Engineer: The target is the flagellar protein FliT: MSIFNQLGDLDHRLQSVLENDELDTEEIHLLVDKREQIITKLIAACQRNPNLKQSDEWLQVEQSTRRIATHMQTKTDQLGLELRKYRHGRKSLQQYQKFI

The starting nanobody, numbered sequentially like the target, is: QVQLVESGGGVVQTGDSLMLSCTVSGHIPSTYAMGWFRQTPRKQREFVAAISRVFVITIYGNSVKGRFTVSRDNAKNMVYLRMNSLKPEDTAVYFCAVGGFWGLYLGSPDAADYWGQGTQVTVSS

Analyst: Every structure and binding outcome discussed here is computed rather than measured.

Engineer: How does a nanobody mutant with F55L and I57Y in CDR2, plus S108T in CDR3, fare?

Analyst: It is strongly disfavored by the calculation, so the starting design remains the baseline. There, binder F55 nestles among target I39, W58, V61, E62 and T65, binder I57 lies against target T65 and R66, and binder S108 meets target R84. The mutant cannot be placed reliably, so its contacts are unknown.

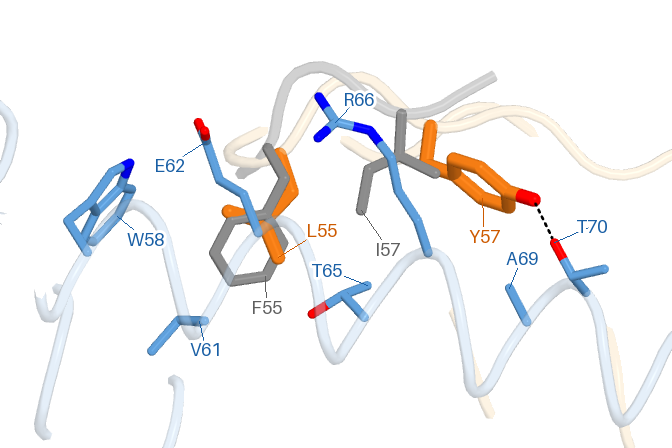
Changes F55L and I57Y near target W58, V61, E62, T65 and R66, with old side chains gray, new ones orange and target residues blue. Only one of the repeated predictions is pictured each time, with dashes for its possible hydrogen bonds; the text goes by what most predictions agree on, which may be fewer bonds.

Engineer: What about I57Y paired with L106I in CDR3?

Analyst: That pair is expected to reduce affinity. Tyrosine puts a bulky ring where isoleucine fits against target T65 and R66, while binder L106 originally only grazes target M72 and L83. No dependable pose emerges, and the two effects cannot be separated.

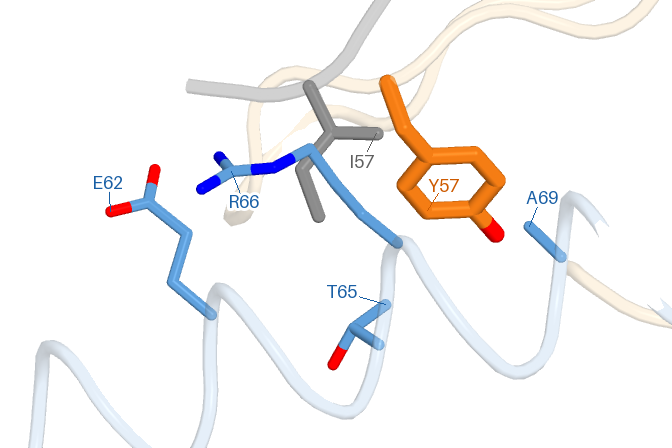
Change I57Y beside target E62, T65, R66 and A69.

Engineer: Does removing a CDR3 charge with D113N matter?

Analyst: Predicted affinity is about unchanged, and the baseline stays. Binder D113 just brushes target K91, and asparagine has no lasting contact, so that charge probably contributes little.

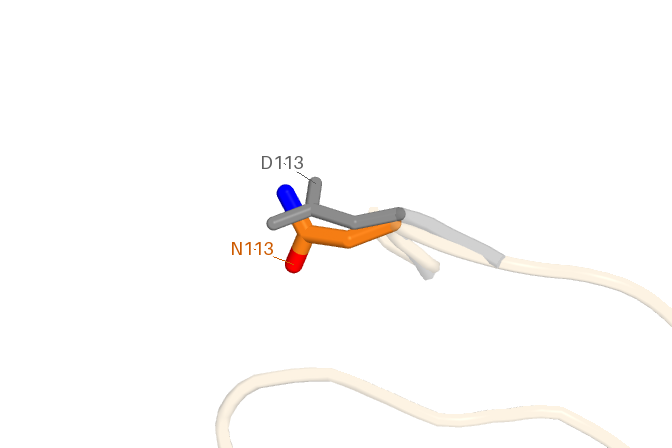
Change D113N, with the old binder laid onto the new pose and no target residue close enough to draw.

Engineer: And I57N alone?

Analyst: The calculation disfavors it. Asparagine is close to isoleucine in size but polar, and the mutant has no trustworthy placement. I infer that binder I57 supplies useful nonpolar surface against target T65 and R66, whose side chains have hydrocarbon portions despite their polar groups.

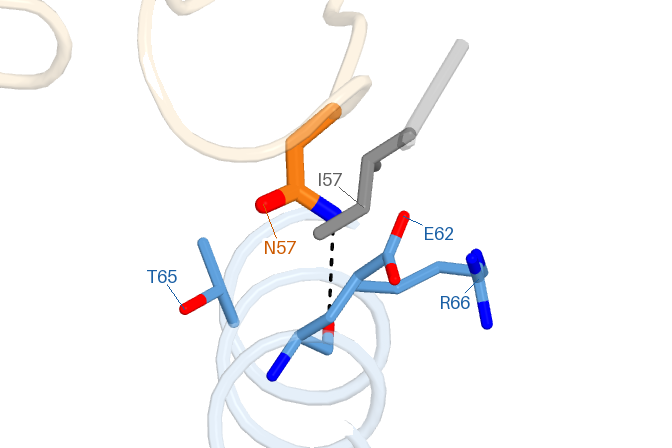
Change I57N beside target E62, T65 and R66.

Engineer: What happens with V56L and T58N in CDR2, together with Y105D in CDR3?

Analyst: A large reduction in affinity is expected. In the baseline, the backbone of binder V56 hydrogen-bonds to target E62 and R66, binder T58 has no consistent partner, and binder Y105 skims target A69 and Q73. A charge beside the nonpolar alanine may be costly, but without a credible pose that is conjecture.

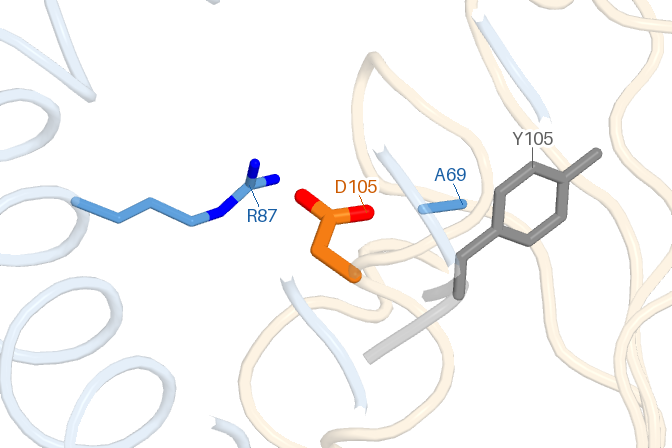
Change Y105D laid onto the earlier design's pose, with target A69 and R87.

Engineer: How do F55L, V56A and Y105P do together?

Analyst: They are heavily disfavored by the calculation. The binder loses the ring beside target W58 and V61, trims the residue whose backbone bonds to target E62 and R66, and gains a proline that could constrain CDR3. Its position becomes uncertain, and any of these could contribute.

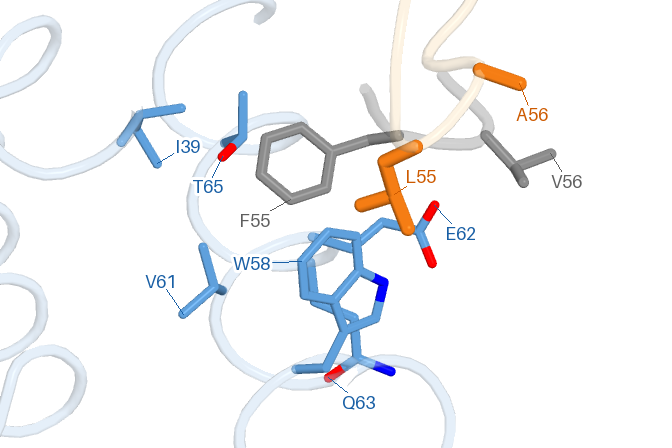
Changes F55L and V56A laid onto the earlier design's pose, near target I39, W58, V61, E62 and T65.

Engineer: What does S30T in CDR1 do?

Analyst: The calculation is essentially indifferent, so serine stays. Both residues rest against target I43, and threonine's extra methyl group seems to be tolerated without adding anything.

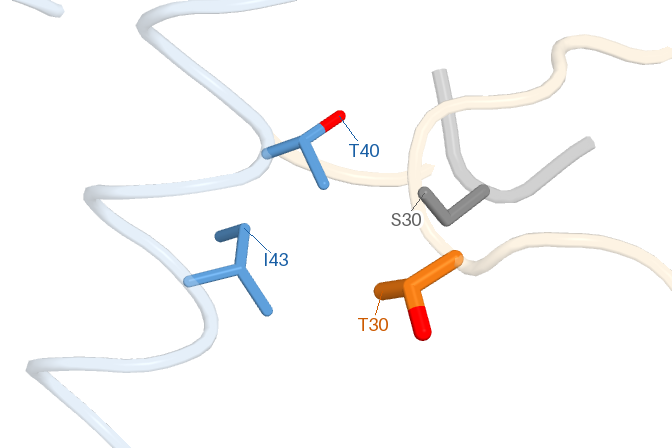
Change S30T beside target T40 and I43.

Engineer: What comes of combining I57R, Y105S and L106F?

Analyst: The combination is expected to reduce affinity sharply, and the starting design is still the baseline. Arginine replaces the isoleucine lying against target T65 and R66, and its positive charge could repel that target arginine. Binder Y105 and L106 make only glancing contacts beforehand. With no reliable placement for the mutant, the blame cannot be divided among the three.

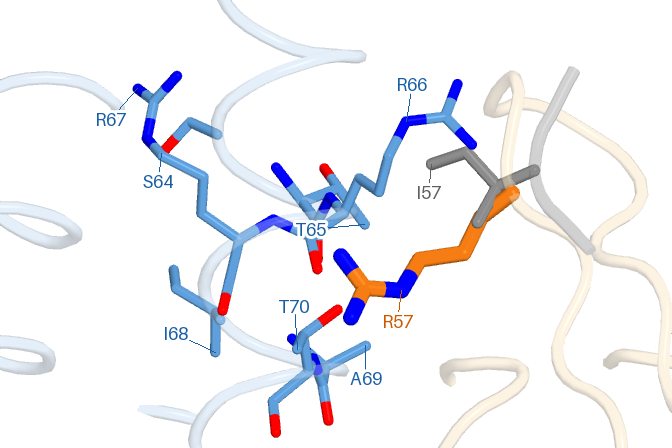
Change I57R laid onto the earlier design's pose, near target T65, R66 and A69.

Engineer: How about Y32S in CDR1 with Y105I?

Analyst: This mutant is favored by the calculation and becomes the baseline. Where tyrosine only skims the surface, binder I105 sits firmly against target A69, and binder F101 now settles there too. A branched hydrocarbon plausibly suits the small nonpolar patch that alanine offers. Binder position 32 has no stable contact before or after, but it could influence loop shape, so neither change earns sole credit.

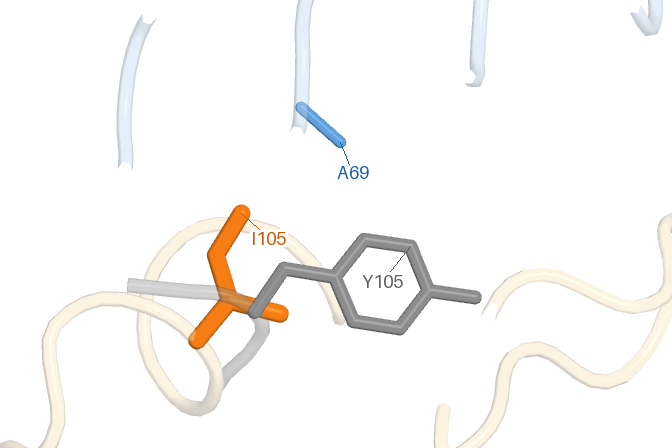
Change Y105I beside target A69.

Engineer: What is the effect of F55L with F101R and W102N in CDR3?

Analyst: The calculation strongly disfavors them. Three aromatic side chains go at once: binder F55 from beside target W58 and V61, binder F101 from target A69, and binder W102 from a broad site made of target V32, E36, T65, I68, A69 and M72. Charged arginine and small, polar asparagine seem poor matches for these largely nonpolar surfaces, though the mutant's pose is too uncertain to show where they end up.

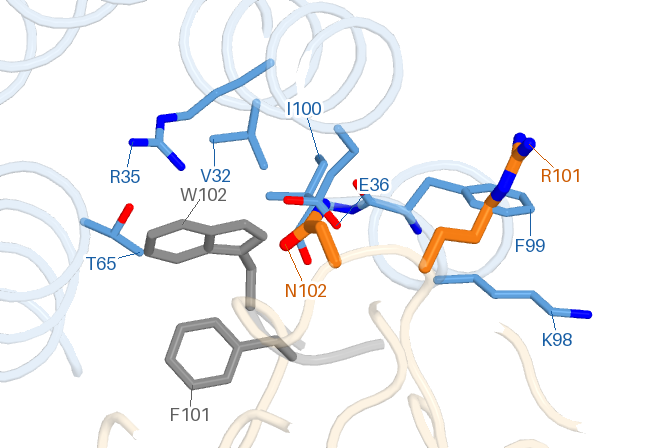
Changes W102N and F101R laid onto the earlier design's pose, near target V32, R35, E36 and T65.

Engineer: And F55G by itself?

Analyst: That single change is expected to reduce affinity greatly. Glycine has no side chain to lay against target W58, V61, E62 and T65, and the binder no longer finds a convincing position. Losing the ring probably leaves that site unfilled, and glycine's flexibility may also loosen CDR2.

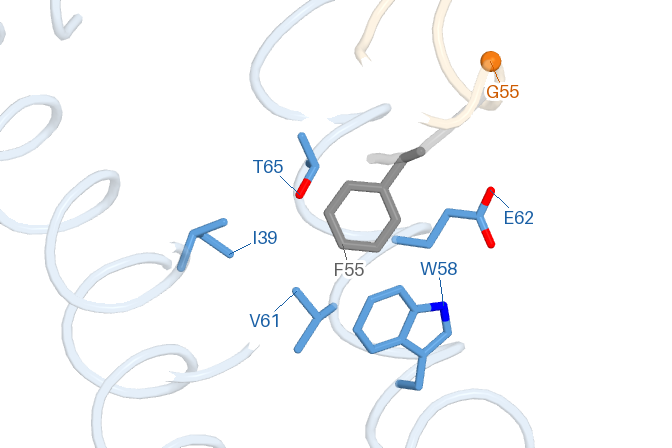
Change F55G laid onto the earlier design's pose, with target I39, W58, V61, E62 and T65.

Engineer: V54A, F55L and W102L all keep their positions nonpolar. How does that mutant do?

Analyst: It is disfavored by a wide margin. Binder V54 rests on target I43 and W58, which alanine hardly reaches. Binder L55 keeps target W58 and T65 but lets go of V61 and E62, while binder L102 trades target E36 and T65 for R35.

The binder also shifts. Its T31 gains target I43 and its I105 gains target M72, but its S30 leaves target I43 and its V56 loses the backbone hydrogen bond to target R66. All three replacements are smaller, which suggests that nonpolar character is not enough without the volume to fill these sites.

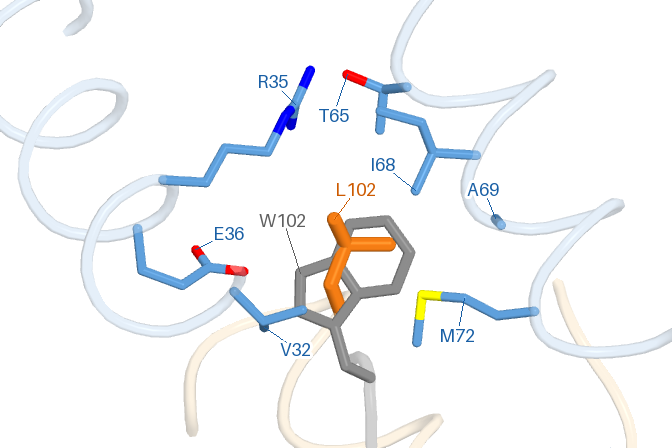
Change W102L among target V32, R35, E36, T65, I68, A69 and M72.

Engineer: What about T31N in CDR1, with F101D and G103I in CDR3?

Analyst: Expected affinity is much reduced, so the baseline holds. Binder N31 exchanges threonine's contact with target I39 for a hydrogen bond to the backbone of target E36. Binder D101 gives up target A69 and just brushes that same glutamate, where like charges may repel. Binder position 103 has no regular partner as either glycine or isoleucine, though the added bulk could strain the loop.

As the pose moves, binder L106 gains a backbone hydrogen bond to target T76, but binder I59 and Y60 both lose their hold on target Q73, and binder W102 loses target E36. The new hydrogen bonds apparently do not compensate.

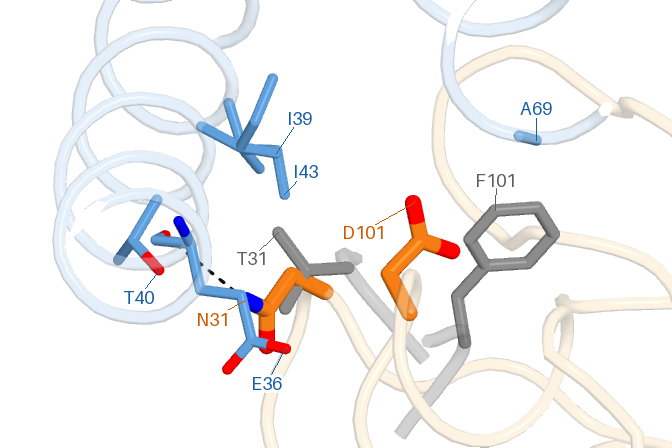
Changes T31N and F101D near target E36, I39, T40, I43 and A69.

Engineer: How does W102F fare on its own?

Analyst: It is expected to enhance affinity, and it joins the baseline. Phenylalanine keeps tryptophan's contacts with target V32, T65, I68, A69 and M72, and meets R35 in place of E36. The binder repositions, bringing its F101 against target T65 and its I105 against target Q73. My inference is that a single flat, nonpolar ring fills this site while letting neighboring CDR3 residues draw closer. Leucine and asparagine appear here only alongside other changes, so their own effects are unresolved.

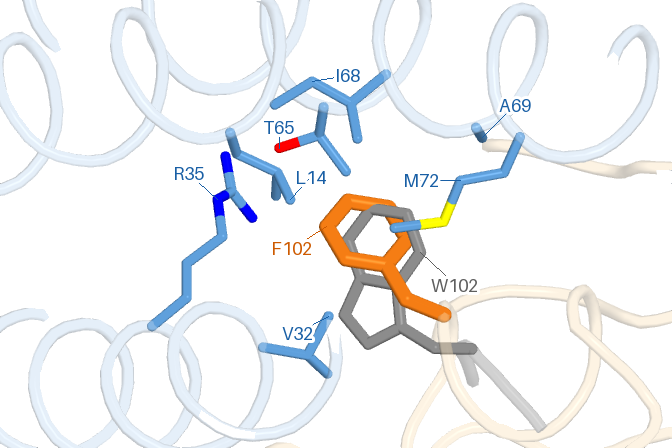
Change W102F among target L14, V32, R35, T65, I68, A69 and M72.

Engineer: What does F55L do as the only change to this baseline?

Analyst: The calculation disfavors it heavily, and phenylalanine stays. Leucine touches the same target residues, W58, V61, E62 and T65, and in the shifted pose binder L106 even gains target L79. The contacts therefore do not explain the loss. Perhaps the broad ring fits more snugly than a branched chain, which would agree with the glycine result. This change may also have burdened the earlier mutants that contain it.

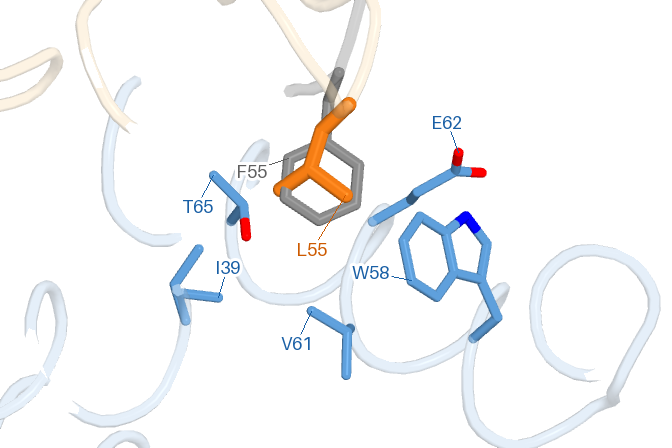
Change F55L beside target I39, W58, V61, E62 and T65.

Engineer: And T31I together with G103S and S108G?

Analyst: These are favored by the calculation, and all three enter the baseline. Binder T31 lies against target I39 and T40, whereas isoleucine spans target I39 and I43, plausibly a better match of hydrocarbon to hydrocarbon. Binder S103 lightly touches target V32, E36 and R87, where glycine has no lasting partner, and binder position 108 grazes target R84 either way. Elsewhere, binder F102 reaches target L14 and binder L106 reaches target I28. Moving a glycine within CDR3 might help the loop settle, but no single change can be credited.

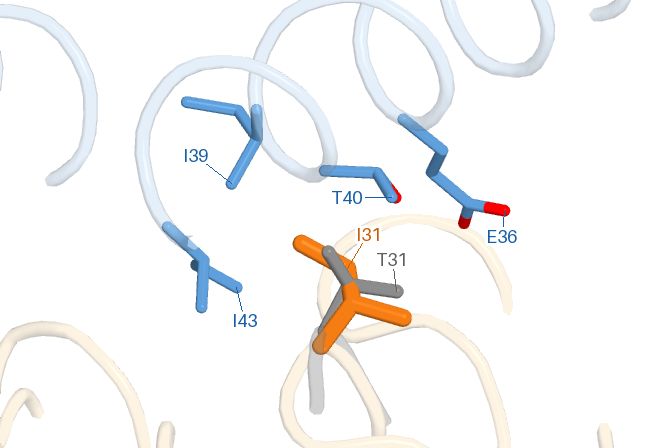
Change T31I beside target E36, I39, T40 and I43.

Engineer: What happens with I31F, F102Y and D110S?

Analyst: They are expected to reduce affinity, so none is kept. Binder F31 leaves target I39 and I43 for E36, a less natural partner for a nonpolar ring. Binder Y102 hydrogen-bonds to the backbone of target T65 but loses target L14. In CDR3, binder D110 lies against target R87 and bonds to its backbone, while serine bonds to target S92 instead. Binder F55 also loses target I39. The lost nonpolar contacts may outweigh the new bonds, although the three effects are entangled.

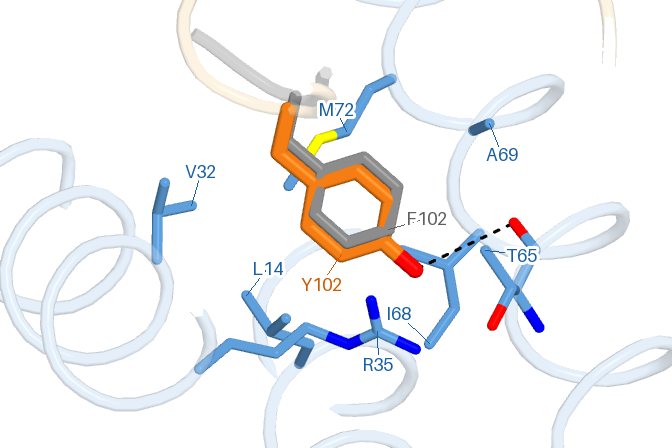
Change F102Y among target L14, V32, R35, T65, I68, A69 and M72.

Engineer: Which design comes out best overall?

Analyst: The one carrying T31I, Y32S, W102F, G103S, Y105I and S108G, which the calculation strongly favors over the start and places on the target with confidence: QVQLVESGGGVVQTGDSLMLSCTVSGHIPSISAMGWFRQTPRKQREFVAAISRVFVITIYGNSVKGRFTVSRDNAKNMVYLRMNSLKPEDTAVYFCAVGGFFSLILGGPDAADYWGQGTQVTVSS

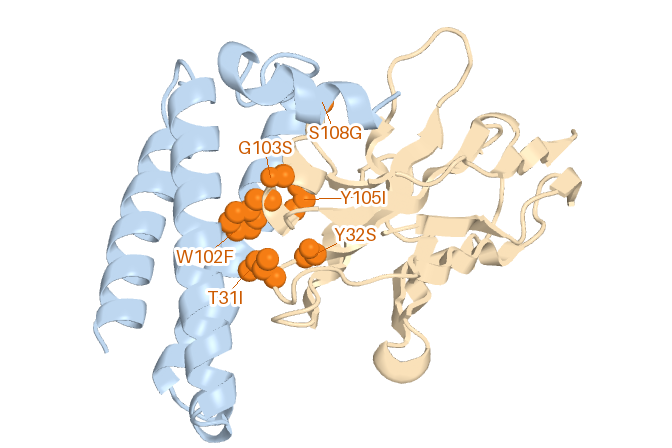
The whole final complex, with the target pale blue, the binder pale orange and the side chains that differ from the start as orange spheres.

Engineer: What does FliT want from a binder, then?

Analyst: The predictions favor well-fitted nonpolar side chains along its helices, centered on two phenylalanines. Binder F55 sits among target I39, W58, V61, E62 and T65, where neither leucine nor glycine substitutes. Binder F102 occupies the site lined by target L14, V32, R35, T65, I68, A69 and M72, and is preferred there to tryptophan.

Around them, the favored design uses branched hydrocarbons: binder I31 and V54 by target I43, binder I57 along target T65 and R66, binder I59 and I105 over target A69 and Q73, and binder L106 by target I28 and M72. Binder F101 adds a ring over target T65 and A69. On the target's loop, Y86 meets binder P109, and the backbone of R87 hydrogen-bonds to binder D110.

The clearest things the predictions disfavor are shrinking binder F55 and swapping binder I57 for polar asparagine. Evidence from combined changes also cautions against a bulky ring at binder position 57 and charges at 57, 101 or 105. Binder positions 30 and 113 tolerate conservative swaps, while mutants that gain hydrogen bonds at the expense of nonpolar contacts are predicted to bind less well.